Mutating a minibinder against a Desulfatibacillum arrestin-like protein

Target sequence: MTMMNVQLEGGTIFKPGETITGQVSWYLDKRPKAARVRLFWYTMGKGTEDSQVEEQQVFDKPMQQDNRSFKFKLPIAPYSFSGTLISLRWGVELDIKGVKEVCTKEFVLSPFDKEIVL

Starting binder sequence: EDYLAVLIAQMSPANEAFLKSLVRILKEAFRELNGESEEEEEEVEAAVEEAEENGSEEAIAYLFIILFRLERFARRRERER

Co-folded model of the target and the binder:
């Protein structure tokens, strides 16, 4: 039985330049060789998706069962937005070496208290 | 709501990766719409070429202007269905 989880503190909408924090946890069949959490954005919609990892945090000596905190200072750009042709979205992903699945938690980066809709 | 100025303003600390993504996105979005007019096709192509060569804040602002026009057009087409 395996489990992975990513949890953000403070909701799902954050401002440019804000420091976000959260927790990741896992329970695996065996001790992983590596574990990391990545801060990323991607585009989706009509055409090819594109993505960018902005920052990552590598967890030292990951265990078979673990709970770790993460902290990222958000860049000031790009802002999240949703359109008919294209959207830009942000997320934090937990990536564990040897596990095919990736656990992701999405959020909105916006200077407002809402996502920008085109 | 007109978010054009807001999106353009975020580009003061230009992110090279985002610029490259935006250029690719506009190229593909334009192809999806199948060049609704020769004038629009020429504008999109010119904007993409300038951004690929220049990468300045002005080129990026132009890309957003084109994006908003295409988004408005696409939204209108959905309503007419």
């Amino acid at each position: 039985m395996t489990m992975m989880n990513v949890q953000l503190e403070g909701g799902t909408i954050f401002k440019p330049g804000e420091t976000i924090t959260g927790q990741v946890s896992w329970y695996l069949d065996k001790r992983p060789k590596a574990a990391r959490v990545r801060l990323f954005w991607y585009t989706m919609g009509k055409g090819t998706e594109d993505s960018q990892v902005e920052e990552q945090q590598v967890f030292d000596k990951p265990m078979q069962q673990d709970n770790r905190s993460f902290k990222f200072k958000l860049p000031i750009a790009p802002y999240s937005f949703s359109g008919t042709l294209i959207s830009l979205r942000w997320g934090v992903e937990l990536d564990i070496k040897g596990v095919k699945e990736v656990c992701t938690k999405e959020f909105v980066l916006s200077p407002f208290d809402k996502e920008i809709v085109l | 709501e007109d978010y054009l100025a807001v999106l353009i303003a975020q580009m003061s600390p230009a992110n090279e990766a985002f610029l490259k993504s935006l250029v690719r996105i506009l190229k593909e979005a334009f192809r999806e719409l199948n060049g609704e007019s020769e004038e629009e096709e020429e504008e999109v192509e010119a904007a993409v070429e300038e951004a690929e060569e220049n990468g300045s804040e002005e080129a990026i602002a132009y890309l957003f202007i084109i994006l908003f026009r295409l988004e408005r057009f696409a939204r209108r087409r959905e309503r007419e269905r």

The target was an arrestin-like N-terminal domain-containing protein from Desulfatibacillum. Its site combined a strand surface (Trp41, Thr43, Asp50, Gln52) with loops around Lys46, Tyr79 and Leu85 and a tail running from Phe112 to Leu118. The 81-residue binder met it with helices 1, 2 and 4. All structures and binding effects here were computed, not measured, and may be mistaken. Each round started from the best design so far, and only predicted improvements were kept.

Round 1 evaluated E71D/A74V, and this binder was predicted to bind more weakly than the start. In binder helix 4, Glu71 had hydrogen-bonded to the backbone of target Thr84, Leu85 and Ile86, while Ala74 lay against the same loop. The variant could not be placed reliably. A shorter acid might miss that backbone, or valine might crowd it.

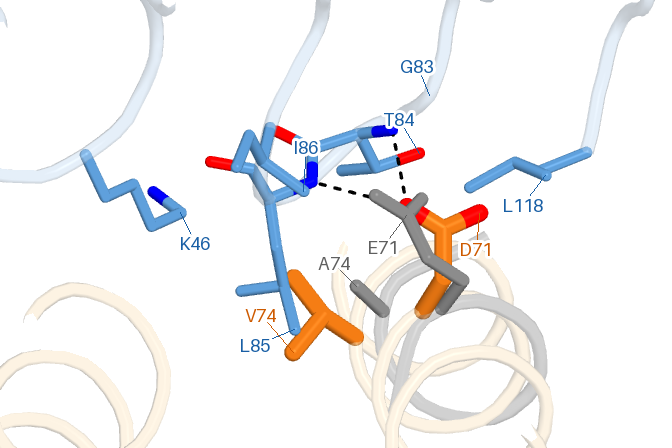
E71D/A74V near target Thr84, Leu85 and Ile86, with old side chains gray, new ones orange and target residues blue. The close-ups each come from a single predicted structure, whose polar contacts are dashed; the description keeps to bonds found in a majority of the models.

Round 2 made Y3N/A46R, and predicted affinity stayed about flat. Binder Tyr3, in helix 1, had touched target Phe112 and Ile116 and hydrogen-bonded to Lys114. Asparagine kept Ile116 and bonded to the target's Val117 backbone, perhaps offsetting the losses, which included binder Glu1's salt bridge to Lys114. Binder position 46 made no lasting contact either way.

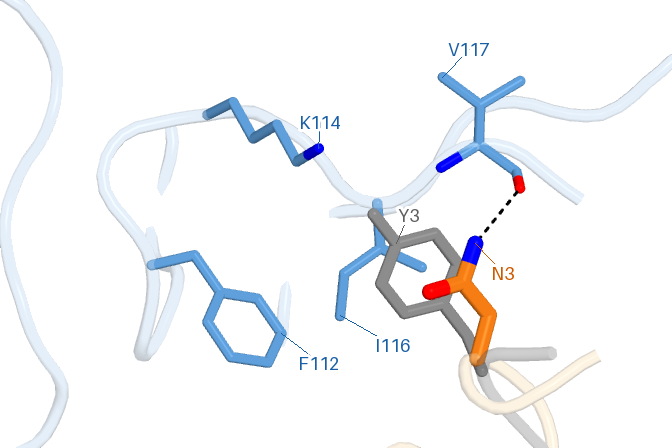
Y3N beside target Phe112, Lys114, Ile116 and Val117.

In round 3, the computed verdict on E71I was greatly reduced binding. No dependable pose emerged. Isoleucine's side chain cannot hydrogen-bond, so this lone mutation suggested that binder Glu71's hold on the target backbone was an anchor.

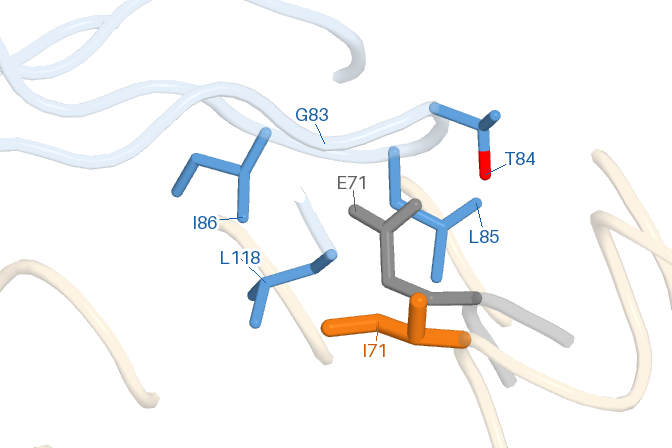
E71I beside target Gly83 to Ile86 and Leu118.

Round 4 set Q10F/R24Q against the best design so far: predicted weaker. Binder Gln10 had lain along target Ala77 to Tyr79, bonding to the Tyr79 backbone, and binder Arg24 had formed a salt bridge with target Asp50. The mutations removed the amide and the charge together, and the pose was uncertain, so either could have been responsible.

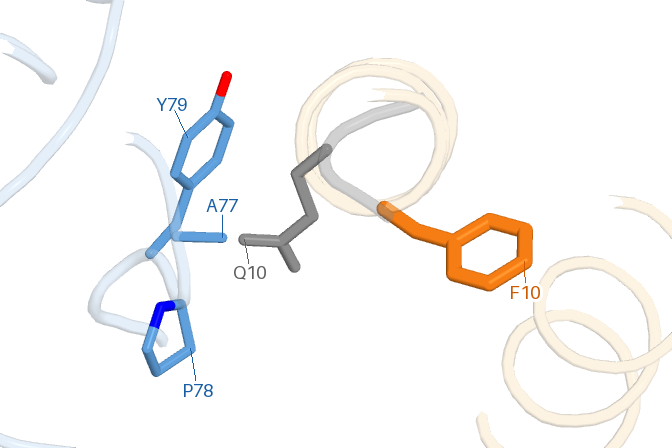
Q10F beside target Ala77, Pro78 and Tyr79.

In round 5, E28D produced roughly equivalent modelled binding. The shorter acid in binder helix 2 still met target Gly47 and Thr48 and bonded to the Thr48 backbone. The lost bond to that threonine's side chain apparently mattered little.

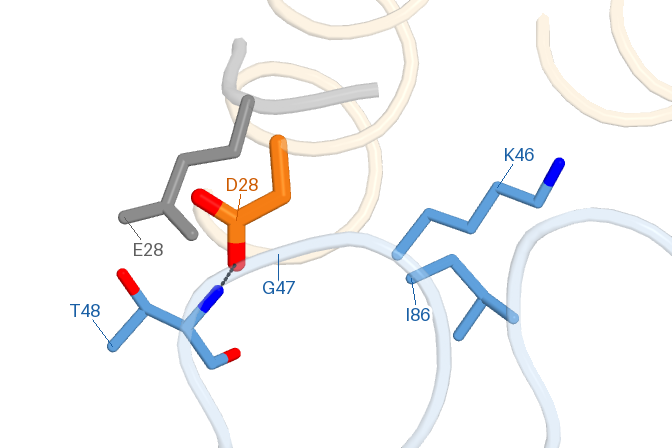
E28D beside target Lys46, Gly47 and Thr48.

Round 6 evaluated Y3R, and this binder was expected to bind about as strongly as the start. Arginine found no steady partner, and binder Glu1 again lost target Lys114. The contacts did not explain why these losses were tolerated.

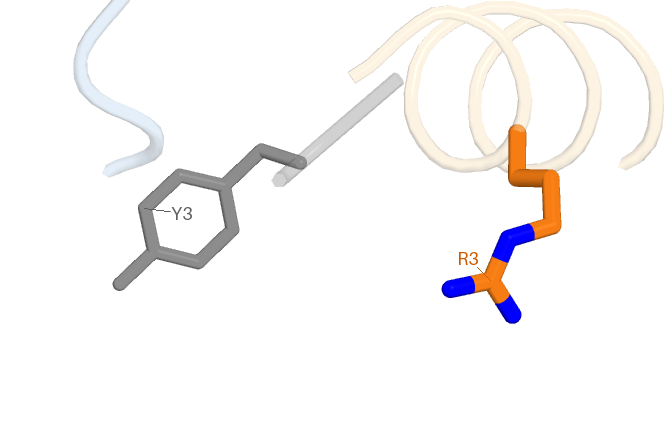
Y3R, with the old binder overlaid on the new pose and no target residue near enough to draw.

Round 7 made Q10I/A74Y/R75F, and predicted affinity went down. The mutations removed the binder side chains that had bonded to the backbone of target Tyr79 and Leu118, and put a large ring where binder Ala74 had fitted against target Thr84 and Leu85. Lost bonds and crowding were both plausible, but there was no trustworthy pose to check.

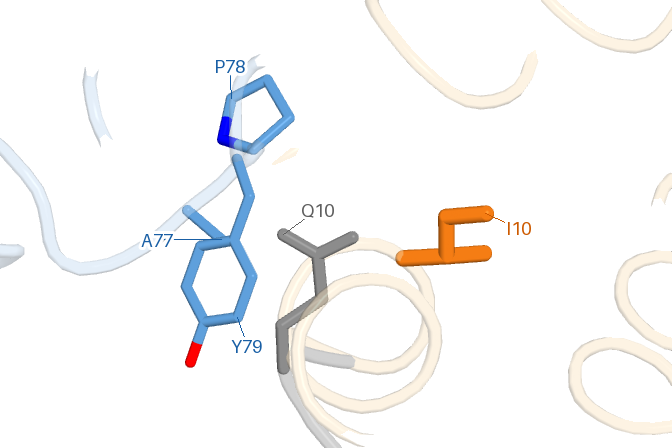
Q10I, overlaid on the earlier design's pose, beside target Ala77, Pro78 and Tyr79.

In round 8, the computed verdict on P13N/S21A was improved binding. In the binder's loop, Asn13 reached target Ile76, where proline had made no steady contact. In helix 2, Ala21 gave up serine's hydrogen bond to target Asp50 but stayed against it and Trp41. Alanine favors helices and may suit that aromatic neighbor, though neither mutation was tested alone. Both were carried forward.

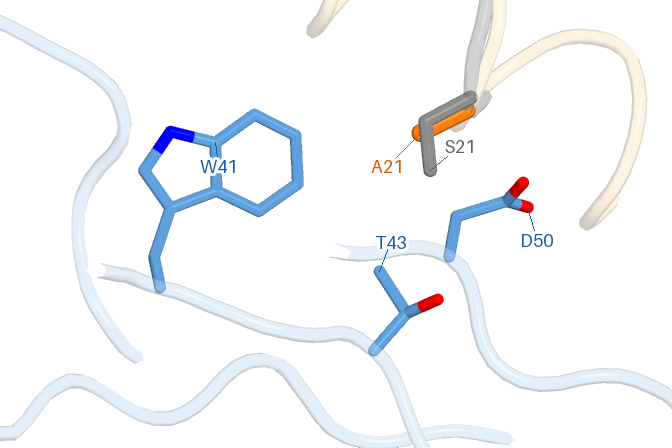
S21A beside target Trp41, Thr43 and Asp50.

Round 9 set Y3D against this new best design: predicted weaker. Aspartate retained target Ile116 but lost tyrosine's contacts with Phe112, Lys114 and Val117. Binder Leu7 also reached Ile116. A short, charged side chain may have been costly to strip of water beside this largely nonpolar tail.

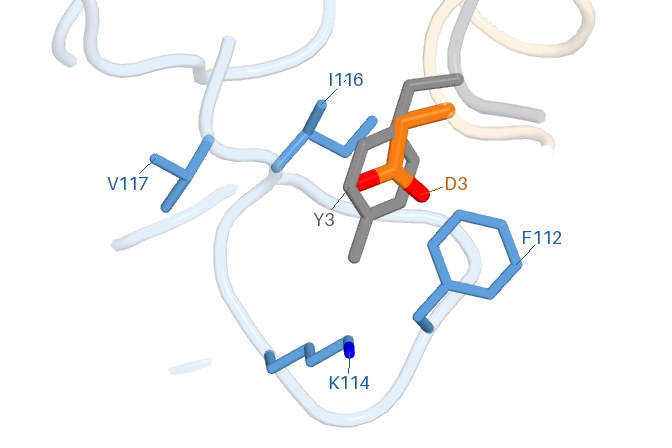
Y3D beside target Phe112, Lys114, Ile116 and Val117.

In round 10, V6R produced looser modelled binding. Binder Val6 had rested on target Tyr79 and Phe112, whereas arginine settled on nothing. Binder Gln10 also lost target Ala77, Pro78 and its bond to Tyr79, suggesting a wider disturbance of helix 1.

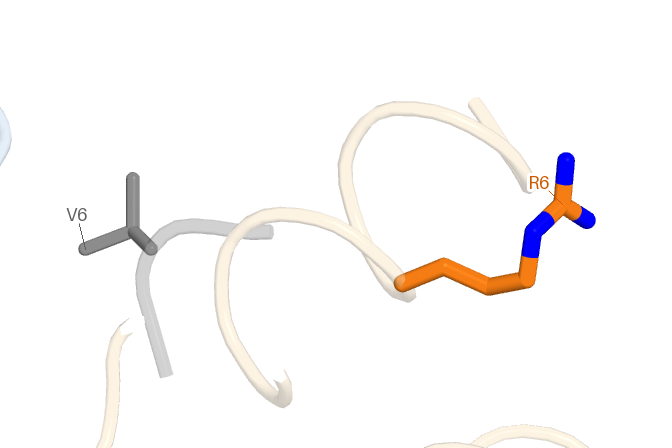
V6R, with the old binder overlaid on the new pose and no target residue near enough to draw.

Round 11 evaluated Y3N/V6R/A14V, and this binder was predicted to bind more strongly than the best design so far. Binder Asn3 bonded to the target's Val117 backbone, and Arg6 now lay on target Phe112 and Ile116, despite the nearby positive charge of Lys114. Binder Leu7 moved from target Tyr79 to Phe81, Ile116 and Leu118, while binder loop position 14 still had no steady contact. Helix 1 seemed to have resettled along the tail, so arginine's value apparently depended on its companions. All three mutations were kept.

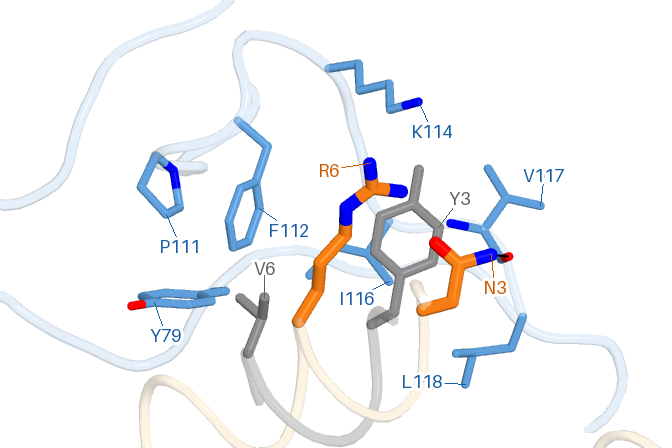
Y3N/V6R beside target Phe112, Lys114, Ile116 and Val117.

Round 12 made L7F, and predicted affinity fell sharply. The ring kept target Phe81 and Ile116 but exchanged Leu118 for Tyr79, and binder Asn3 and Arg6 both lost Ile116. Phenylalanine was probably too bulky for the arrangement that leucine allowed.

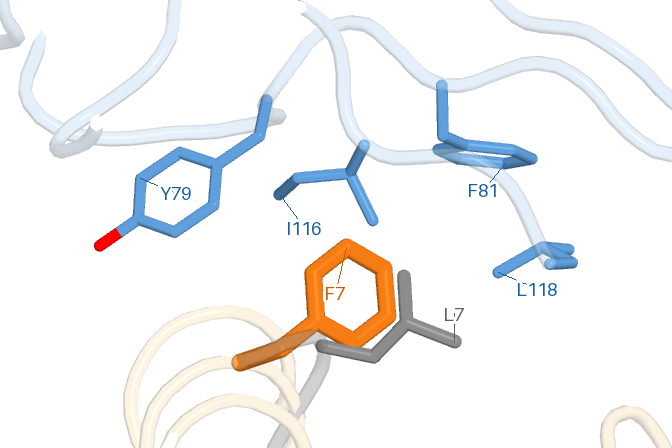
L7F among target Tyr79, Phe81, Ile116 and Leu118.

In round 13, the computed verdict on F18L/E32Q/L67Y was greatly reduced binding. Binder Phe18 had spanned target Trp41, Pro78 and Leu88, while leucine reached only Ala77. Binder Gln32 traded a salt bridge with target Lys46 for a bond to the Leu85 backbone, and binder Tyr67 kept leucine's partners, target Phe81 and Leu118. Lost aromatic packing was a likely cause, though it was not isolated.

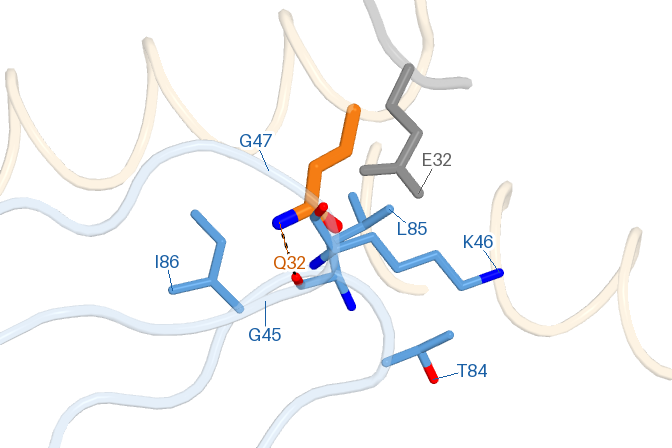
E32Q, with the old binder overlaid on the new pose, near target Gly45, Lys46 and Leu85.

Round 14 set A21S/A74L against the best design so far: predicted far weaker. The variant had no reliable placement. Serine restored a polar group beside target Trp41, and leucine added bulk against target Thr84 and Leu85. Every enlargement of binder Ala74 had fared worse, hinting at a tight space, but each came with other mutations.

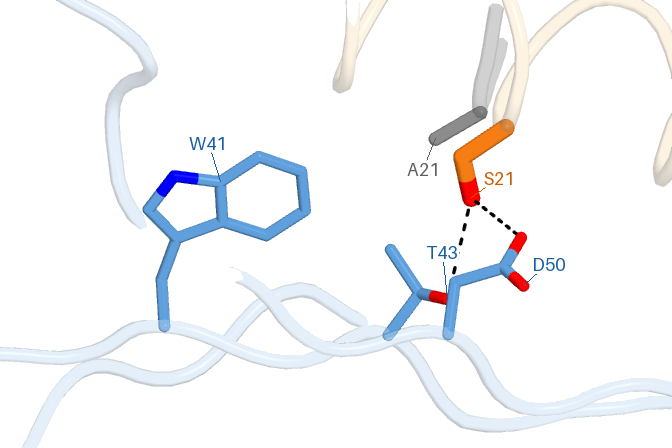
A21S beside target Trp41, Thr43 and Asp50.

In round 15, L67W/E78N produced looser modelled binding. In helix 4, binder Trp67 added target Ile86 to Phe81 and Leu118, while Asn78 only grazed target Thr84, where glutamate had rested. Binder Leu7 lost target Phe81 and binder Arg6 lost target Ile116, so the large indole may have displaced helix 1.

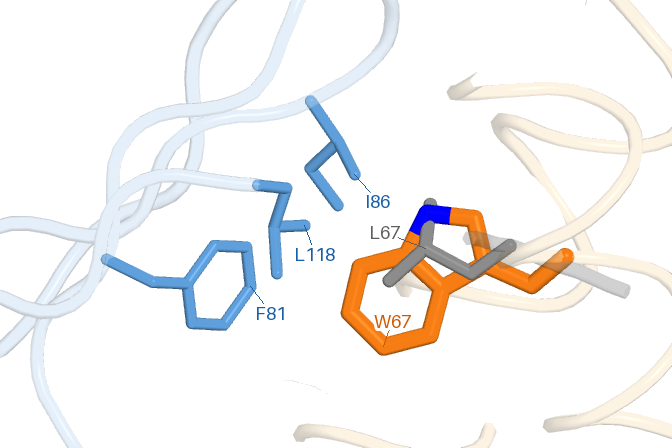
L67W beside target Phe81, Ile86 and Leu118.

Round 16 evaluated E32Q alone, and this binder was predicted to bind more strongly than the best design so far. Glutamine, in helix 2, gave up the salt bridge to target Lys46 but stayed beside it, touched target Leu85 and bonded to its backbone. Binder Ala29 also gained Leu85, though some contacts around target Thr48 and Asp50 were lost. A neutral amide, able to donate a hydrogen bond, probably suited this loop better. The mutation was kept, and it pointed to F18L, L67Y or both behind the loss in round 13.

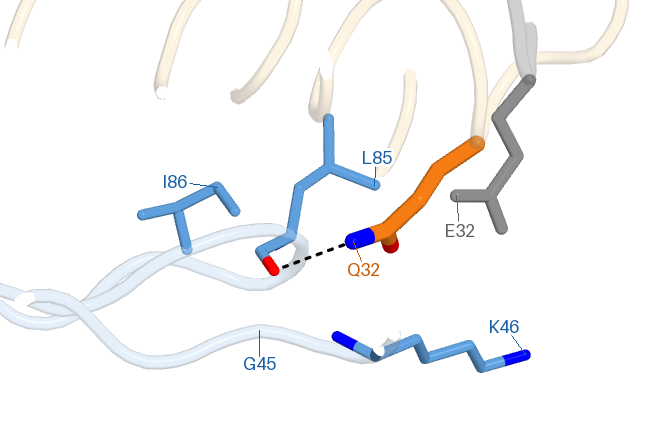
E32Q beside target Gly45, Lys46, Leu85 and Ile86.

Round 17 made A29S/F68Y, and predicted affinity went down. Binder Ser29 scarcely reached target Leu85, while binder Tyr68 met target Leu118 as phenylalanine had. Each mutation added a hydroxyl beside a leucine, and either may have carried the cost.

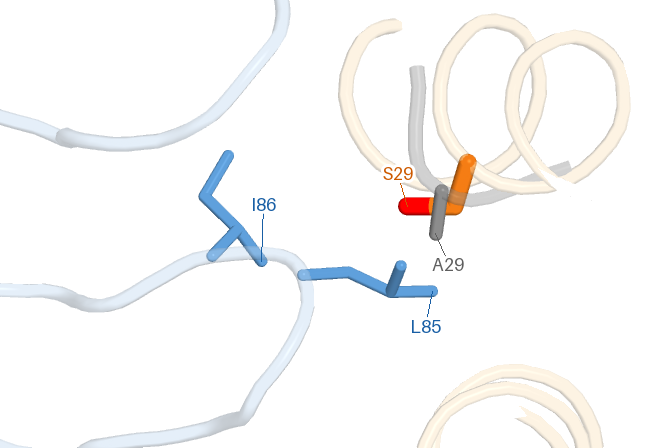
A29S beside target Leu85 and Ile86.

The best design overall came from round 16. It carried Y3N/V6R/P13N/A14V/S21A/E32Q, had a confidently modelled interface and was predicted to bind far better than the start.

Final binder sequence: EDNLARLIAQMSNVNEAFLKALVRILKEAFRQLNGESEEEEEEVEAAVEEAEENGSEEAIAYLFIILFRLERFARRRERER

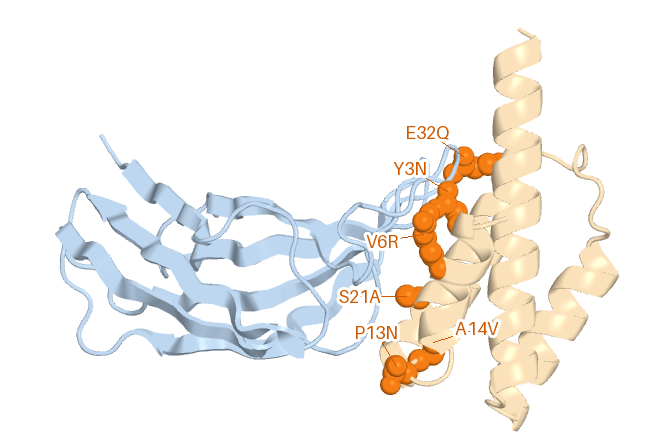
The final complex, with the target pale blue, the binder pale orange and side chains changed from the start as orange spheres.

Taken together, the predictions favored polar side chains that reach the target's loop backbones. Binder Glu71, holding target Thr84 to Ile86, and binder Gln32, at target Leu85, had the clearest support. Binder Gln10 and Asn3 made similar bonds to target Tyr79 and Val117. Around these, the predictions favored closely sized nonpolar residues: binder Leu7, Leu67 and Phe68 at target Phe81 and Leu118, binder Phe18 and Ala21 on target Trp41, and binder Ala29 and Ala74 against target Leu85.

They argued against a hydrophobe at binder position 71, a bulky ring at 7, aspartate at 3, and arginine at 6 without its accompanying mutations. Less certainly, because the changes came in groups, they disfavored enlarging 67 or 74, shrinking 18, making 10 nonpolar, or adding hydroxyls at 21, 29 or 68.